# Replacements in a minibinder against a periplasmic or secreted lipoprotein

The binder covered a mostly nonpolar patch of loops on its target, a periplasmic or secreted lipoprotein. Isoleucine, leucine and proline side chains made up this patch, and charged residues from neighbouring helices lined its rim. All structures and binding effects described here were predicted by computation, and none was measured.

Target sequence: MPRKIREFKAQIEREGFIYLPKRGKGSHERWRHPLLGKTLTIPGKNSDDVPIYLEKQLEKLLTALEELREEEDS

Starting design, a 79-residue minibinder: MLSRRFVREMAIYLELYAEVASEEGADMEDVYRKFEETIRRVARRRYGRLGPEDEARLAALFDERREEFERLVRRRAAQ

A model of the two together, with the target as the first chain:
């Protein structure tokens, strides 16, 4: 069962993604992880289901982030 | 123990938070507090529980970085 956007946002905030200010009232939010230089564009509202493509994007970024953390230990 | 890479990454976070704080209507003190919270969360994730010496070093870094943060915010707001 897909999770809600609010839950997705709670996770990425814990992972270090930072909400970027927007100039409009659009439903899309931009979140960027400073170390990856990558931005997630999150559609919809907190009560909406997370689309599968966005979950796949996050999985890929979390893998990249884990690789960065492992390199620090060297 | 806080590595040199951690300190370098902290600077990367600081620049992004300064960008956030440079936006119209932003509360600079609130944004810096959120930066501190984020860095502490990152440190805890990476190193687990910090000892008292590491906690003190981190607090000192936050004190030192506040002036740099304010400088960055002013520079970005002028652009």
């Amino acid at each position: 069962m897909p999770r809600k956007i609010r839950e997705f946002k709670a996770q990425i905030e814990r992972e270090g993604f930072i909400y970027l200010p927007k100039r409009g009232k659009g439903s899309h939010e931009r979140w960027r992880h400073p170390l990856l230089g990558k931005t997630l564009t999150i559609p919809g509202k907190n009560s909406d289901d997370v689309p599968i493509y966005l979950e796949k994007q996050l999985e890929k970024l979390l893998t990249a982030l884990e690789e960065l953390r492992e390199e620090e230990d060297s | 123990m806080l590595s040199r890479r951690f300190v370098r990454e902290m600077a990367i976070y600081l620049e992004l938070y300064a960008e956030v704080a440079s936006e119209e209507g932003a509360d600079m003190e609130d944004v810096y507090r959120k930066f501190e919270e984020t860095i502490r969360r990152v440190a805890r994730r990476r190193y687990g529980r910090l000892g008292p010496e590491d906690e003190a070093r981190l607090a000192a870094l936050f004190d030192e970085r506040r002036e740099e943060f304010e400088r960055l915010v002013r520079r970005r707001a002028a652009q």

In the starting model, binder helix 1 laid Ile12, Tyr13, Leu16, Tyr17 and Val20 across target Ile18, Pro21, Pro34 and Leu35. Binder helix 2 reached the rim, where Arg45 and Arg46 formed salt bridges with target Glu15 and Glu72, respectively. Every replacement below was made in the binder.

## 1. p.Val42Leu

The outcome for p.Val42Leu was a binder predicted to be far tighter than the starting design. Val42, in helix 2, had no steady target contact, whereas the longer leucine just reached target Arg14 and Gly16. Elsewhere, binder Arg5 gained contacts with target Arg69 and Asp73, and binder Glu23 left target Pro21. So light a touch hardly explained the gain, and leucine may have changed how the helices sat. The replacement was carried forward.

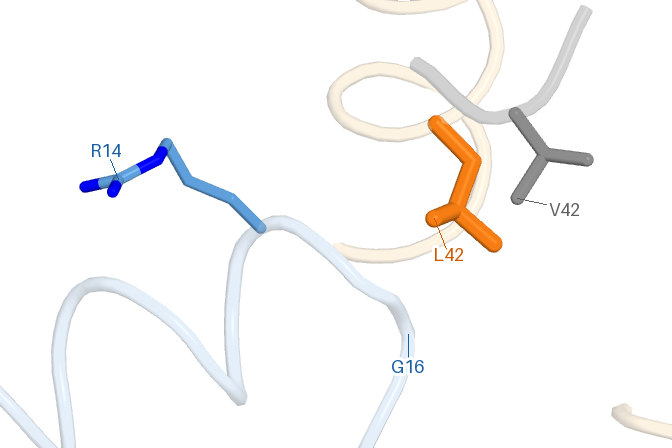
The p.Val42Leu site beside target Arg14 and Gly16, with the old side chain gray, the new one orange and target residues blue. Each close-up shows one of several predicted models, with close polar atoms joined by dashes; some don't hold up in repeat predictions, and the text doesn't count them.

## 2. p.Arg5Phe + p.Val20Pro

The pair p.Arg5Phe + p.Val20Pro was predicted to weaken binding greatly and was discarded. In helix 1, Arg5 had engaged target Arg69, Glu72 and Asp73, while Val20 had rested against target Pro21. The new design could not be placed reliably on the target. Phenylalanine cannot form a salt bridge and proline tends to break helices, so either could have contributed.

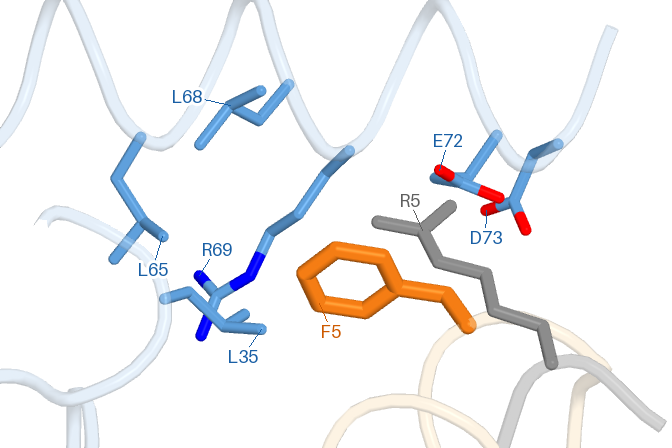
The p.Arg5Phe site with target Arg69, Glu72 and Asp73 among its neighbours.

## 3. p.Arg5Asp + p.Arg8His

With p.Arg5Asp + p.Arg8His, computed affinity fell, and the pair was not kept. Arg5 and Arg8 of helix 1 had formed salt bridges with target Asp73 and Glu72, respectively. Asp5 instead put a negative charge near target Glu72, and His8 made no lasting contact. Trading attraction for repulsion at this acidic edge was a plausible cause.

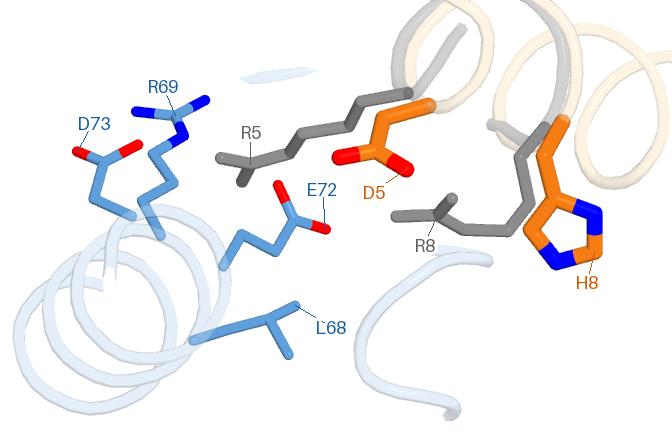
The p.Arg5Asp + p.Arg8His sites with target Leu68, Arg69, Glu72 and Asp73.

## 4. p.Tyr13Glu + p.Leu16Phe

In the model, p.Tyr13Glu + p.Leu16Phe made the design bind far worse, and it was dropped. Binder Tyr13 had lain against target Gly16, Ile18, Pro34 and Leu35 and hydrogen-bonded to the Gly16 backbone. Binder Leu16, a turn along helix 1, had covered target Ile18 and Pro34. No dependable complex emerged. A charge on the nonpolar patch, crowding by phenylalanine, or both may have been responsible.

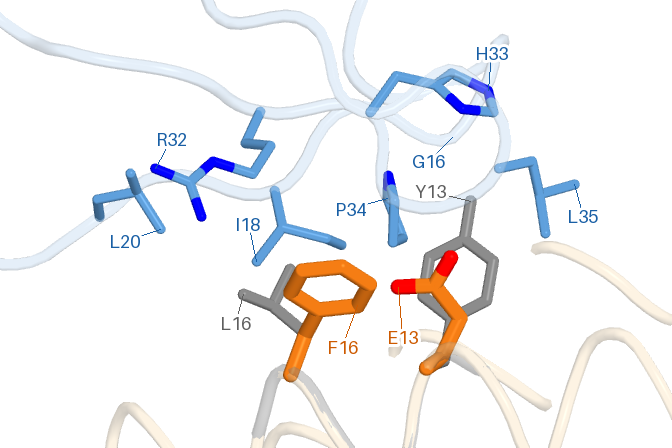
The p.Tyr13Glu + p.Leu16Phe design laid onto the earlier pose, near target Gly16, Ile18, Pro34 and Leu35.

## 5. p.Glu37Ala

Predicted affinity after p.Glu37Ala stood about level with that of the best design so far, which was retained. Neither side chain at this helix 2 position held a target contact. Binder Arg46 gained a salt bridge with target Glu72, while binder Arg5 let go of target Arg69 and Asp73, suggesting that rim contacts could rearrange at little cost.

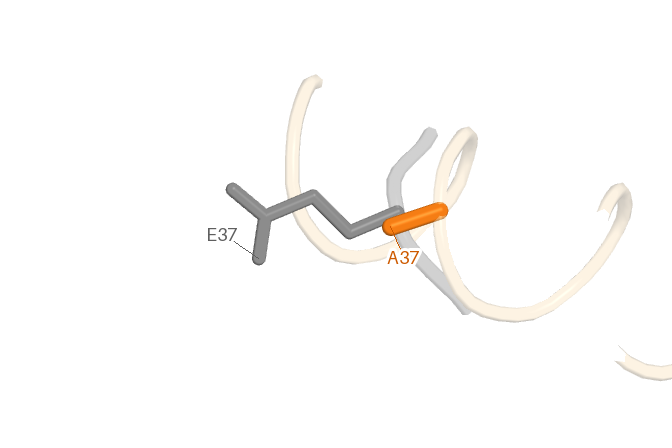
The p.Glu37Ala site, with no target residue near enough to be drawn.

## 6. p.Arg8Gln + p.Glu15Arg

The outcome for p.Arg8Gln + p.Glu15Arg was predicted binding on par with the best design so far, and neither was adopted. Gln8 gave up the salt bridge to target Glu72, and binder Arg5 lost touch with target Arg69. Binder position 15, also in helix 1, stayed clear of the target with either charge. The Arg8 bridge therefore looked dispensable.

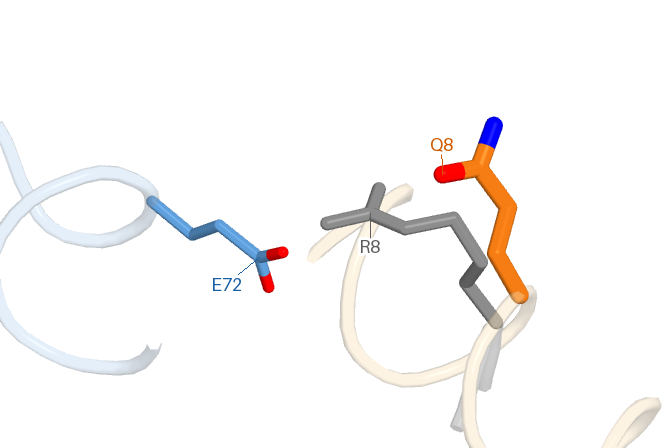
The p.Arg8Gln site with target Glu72.

## 7. p.Arg8Tyr + p.Arg46Pro

Together, p.Arg8Tyr + p.Arg46Pro were predicted to leave binding about unchanged and were not carried forward. Tyr8 found nothing to replace the bridge to target Glu72. In helix 2, neither Arg46 nor Pro46 engaged the target steadily. Proline was apparently tolerated there, despite its usual cost to a helix.

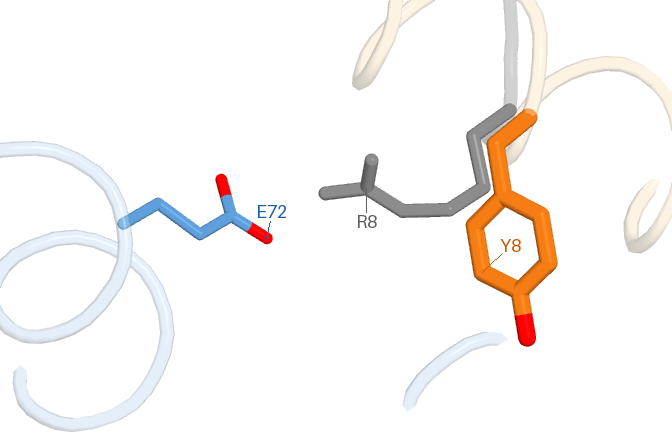
The p.Arg8Tyr site with target Glu72.

## 8. p.Leu16Trp + p.Val20Ala

With p.Leu16Trp + p.Val20Ala, modelled affinity fell sharply, and the design was set aside. Binder Trp16 met target Arg32 and Pro34 but lacked leucine's contact with Ile18. Binder Ala20 still touched target Pro21, while binder Arg41 stopped packing against target Glu13. Tryptophan may have been too bulky and alanine too small for these helix 1 sites, but their effects could not be separated.

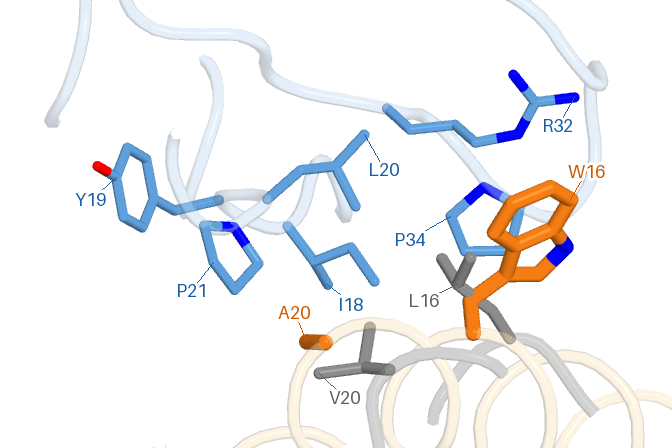
The p.Leu16Trp + p.Val20Ala sites near target Ile18, Pro21, Arg32 and Pro34.

## 9. p.Tyr13Leu + p.Tyr17Phe

By prediction, p.Tyr13Leu + p.Tyr17Phe made the design bind much worse, and the pair was rejected. Both helix 1 tyrosines had touched target Ile18, and without them no convincing bound arrangement was found. Phenylalanine preserved the ring at binder position 17, whereas leucine removed the one spanning the target loops from position 13. The latter seemed the likelier cause, though it was not tested alone.

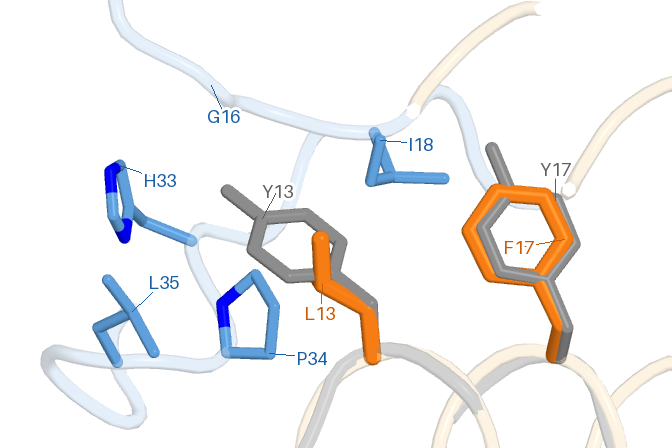
The p.Tyr13Leu + p.Tyr17Phe design laid onto the earlier pose, near target Gly16, Ile18, Pro34 and Leu35.

## 10. p.Arg8Gln + p.Ile12Leu

Computed affinity after p.Arg8Gln + p.Ile12Leu stood below that of the best design so far, so neither was kept. Ile12 of helix 1 had covered target Pro34 and Leu35, but Leu12 reached only Leu35. Binder positions 8 and 5 lost their contacts with target Glu72 and Arg69, respectively. Those losses had been tolerated in design 6, which hinted that the altered packing at position 12 mattered in this combination.

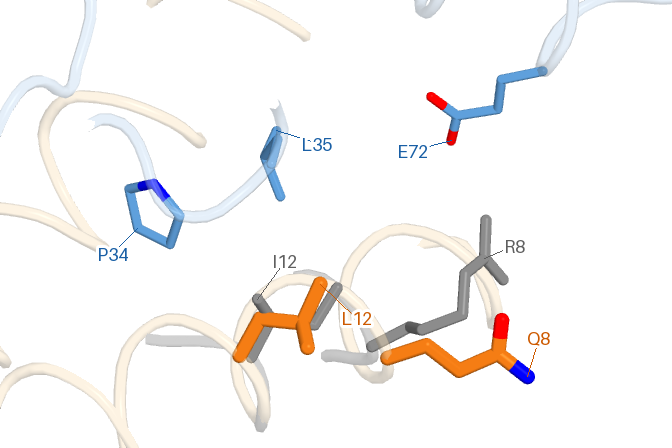
The p.Arg8Gln + p.Ile12Leu sites with target Pro34, Leu35 and Glu72.

## 11. p.Ile12Ala

The outcome for p.Ile12Ala was a binder predicted to be looser, and Ile12 stayed. Alanine only grazed target Pro34 and Leu35, and binder Arg5 lost target Arg69 and Asp73. New contacts from binder Ser3, Tyr13 and Glu23 to target Glu72, His33 and Pro21, respectively, did not compensate. This single replacement suggested that the loop needed more nonpolar cover than a methyl group provided.

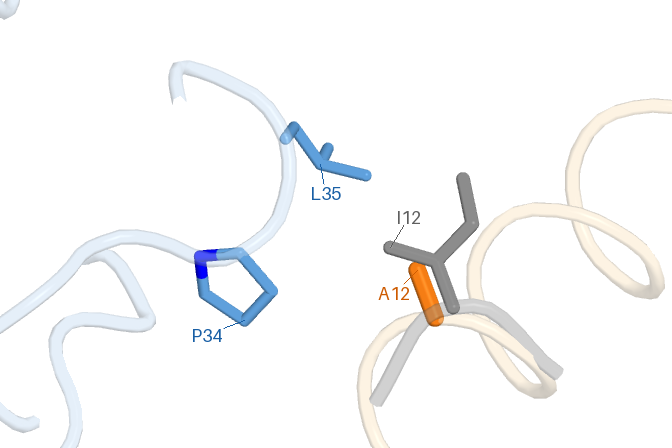
The p.Ile12Ala site with target Pro34 and Leu35.

## 12. p.Tyr13Asn + p.Glu23Leu

The combination p.Tyr13Asn + p.Glu23Leu was predicted to weaken binding severely and was discarded. It gave no trustworthy model of the complex. Small, polar asparagine was unlikely to cover the patch as binder Tyr13 had. Leucine in the binder's loop also removed the charge that had paired Glu23 with target Arg23, so this design alone could not apportion the loss.

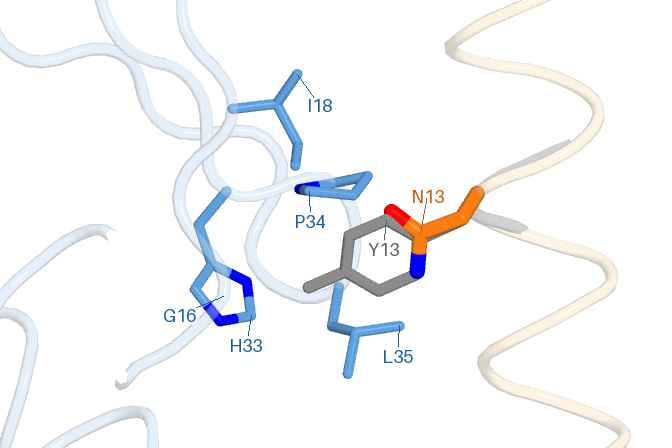
The p.Tyr13Asn site laid onto the earlier pose, near target Gly16, Ile18, Pro34 and Leu35.

## 13. p.Glu9Ser + p.Arg45Gly

With p.Glu9Ser + p.Arg45Gly, predicted affinity held roughly steady, and the pair was not adopted. Ser9 in helix 1 touched target Leu35 as glutamate had. Gly45 in helix 2 lost a salt bridge to target Glu15 and a hydrogen bond to the Arg14 backbone, but also removed a positive charge near target Arg69, possibly an offsetting relief. Binder Arg5 and Arg8 parted from target Arg69 and Glu72, respectively.

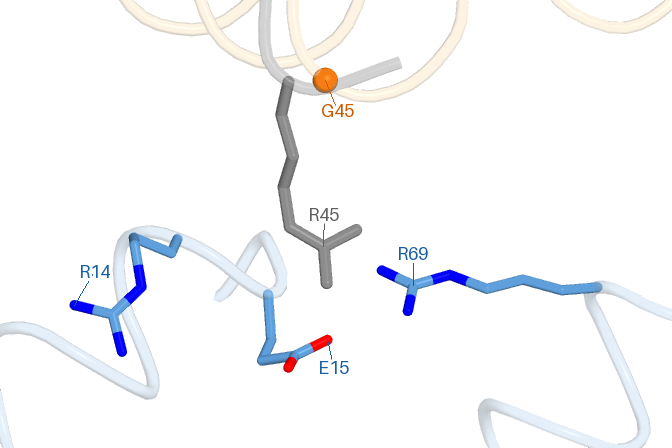
The p.Arg45Gly site with target Arg14, Glu15 and Arg69.

## 14. p.Ile12Leu + p.Tyr13Phe

In the model, p.Ile12Leu + p.Tyr13Phe made the design bind much as before, and neither was kept. Binder Phe13 stayed against target Gly16, Pro34 and Leu35 without the hydrogen bond or the Ile18 contact, suggesting that the ring mattered more than the hydroxyl. Leu12 merely brushed target Pro34 and Leu35, and binder Arg5 lost target Arg69 and Asp73. New packing of binder Leu16 against target Leu20, and binder Glu23 against target Pro21, may have compensated.

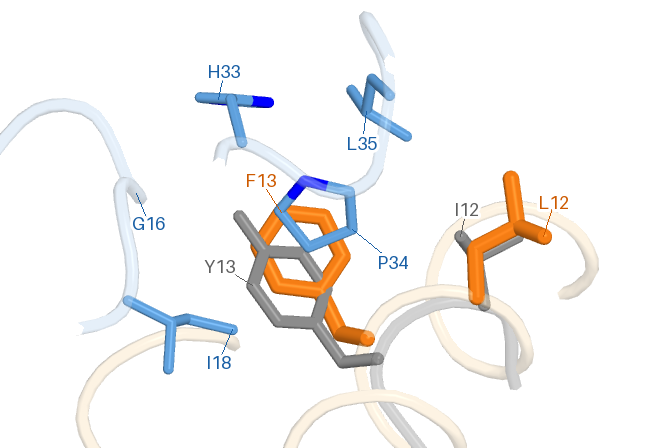
The p.Ile12Leu + p.Tyr13Phe sites near target Gly16, Ile18, Pro34 and Leu35.

## 15. p.Arg5Gln + p.Ile12Val

Expected affinity after p.Arg5Gln + p.Ile12Val stood about level with that of the best design so far, which remained in place. Val12, branched near the backbone like isoleucine, preserved the packing against target Pro34 and Leu35. Gln5 kept only the contact with target Glu72, and binder Arg46 came near the like-charged target Arg69. A positive charge at binder position 5 seemed unnecessary.

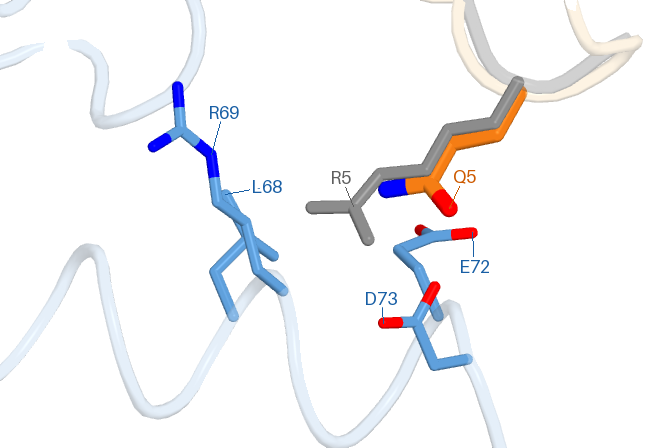
The p.Arg5Gln site with target Leu68, Arg69, Glu72 and Asp73.

## 16. p.Glu23Leu + p.Arg41Lys

The outcome for p.Glu23Leu + p.Arg41Lys was little change in predicted binding, and the pair was not retained. Binder Leu23 exchanged the salt bridge with target Arg23 for nonpolar contact with target Pro21. Lys41 in helix 2 kept the bridge to target Glu13 without arginine's packing. The tolerance of Leu23 here pointed to Asn13 as the main liability in design 12.

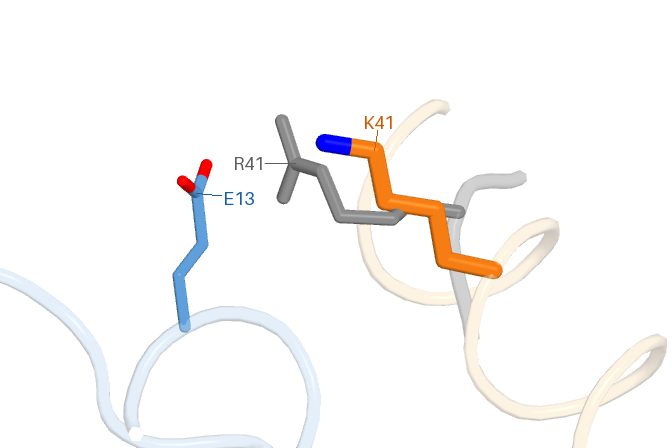
The p.Arg41Lys site with target Glu13.

## 17. p.Tyr17Phe + p.Ala77Lys

The pair p.Tyr17Phe + p.Ala77Lys was predicted to strengthen binding, and both joined Leu42 in the best design so far. Binder Phe17 lay against target Ile18 as tyrosine had, and position 77 in helix 3 had no steady target contact before or after. The contacts neither explained the gain nor singled out a replacement. The result did further implicate Leu13 in design 9.

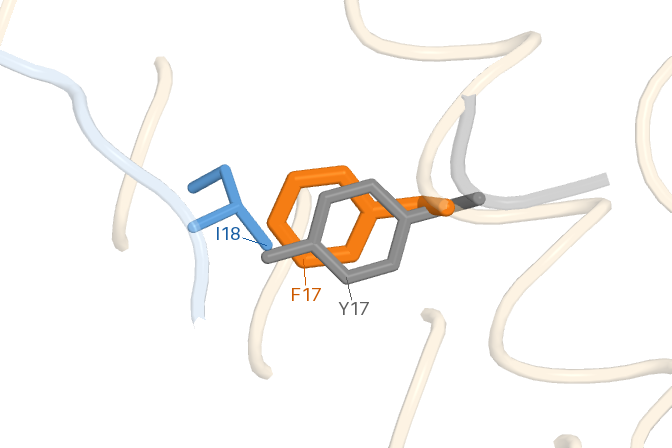
The p.Tyr17Phe site with target Ile18.

## 18. p.Val20Ile + p.Asp30Ala

With p.Val20Ile + p.Asp30Ala, computed affinity rose, and both were carried forward. Binder Ile20 kept valine's contact with target Pro21 and also reached target Leu20. Position 30 in helix 2 remained off the interface, while binder Arg5 had its charge close to that of target Arg69. Wider nonpolar cover was a reasonable explanation, although a contribution from Ala30 could not be excluded.

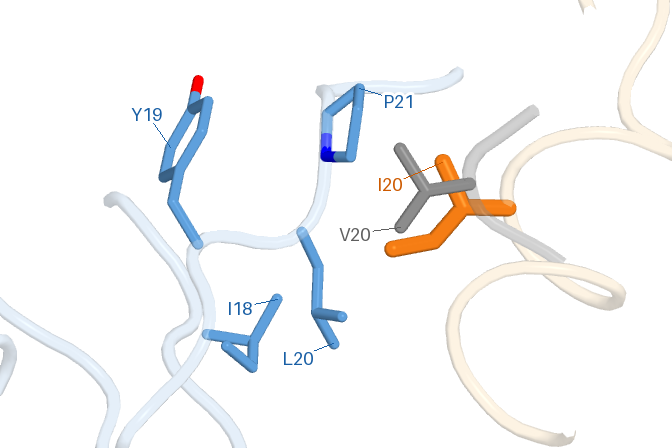
The p.Val20Ile site with target Ile18, Tyr19, Leu20 and Pro21.

## The final design and what the predictions favored

Design 18 was the overall best, carrying p.Tyr17Phe + p.Val20Ile + p.Asp30Ala + p.Val42Leu + p.Ala77Lys. It was predicted to bind far better than the start, and its interface was modelled with confidence.

Final sequence: MLSRRFVREMAIYLELFAEIASEEGADMEAVYRKFEETIRRLARRRYGRLGPEDEARLAALFDERREEFERLVRRRKAQ

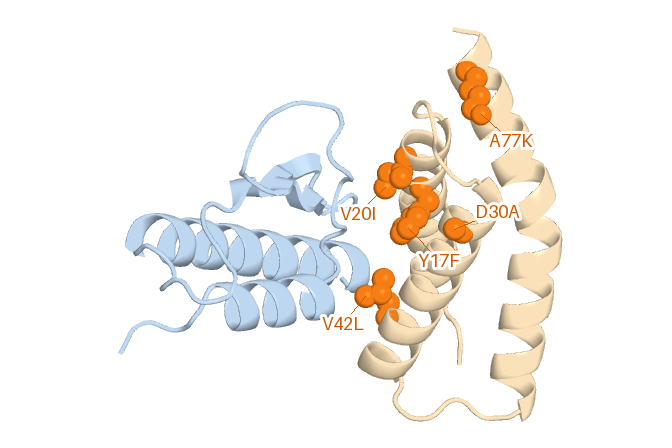
The whole final complex, with the target pale blue, the binder pale orange and side chains that differ from the start as orange spheres.

The predictions favored a closely fitted nonpolar face on binder helix 1. At its centre, position 13 called for an aromatic ring, tyrosine or phenylalanine, over target Gly16, Pro34 and Leu35. Isoleucine or valine suited binder position 12, while leucine gave mixed results. Binder Leu16, Phe17 and Ile20 covered the stretch around target Ile18, Leu20 and Pro21 in the best design. In helix 2, leucine at position 42 gave the only gain traceable to a single replacement.

The charged rim was more forgiving in the models, which tolerated losing salt bridges from binder positions 5, 8, 23 or 45. The predictions argued against alanine at position 12 and against glutamate, asparagine or leucine at 13. Large aromatics at 16, proline or alanine at 20, and aspartate or phenylalanine at 5 also looked best avoided, although these, like the replacements at 13, were tried only in pairs.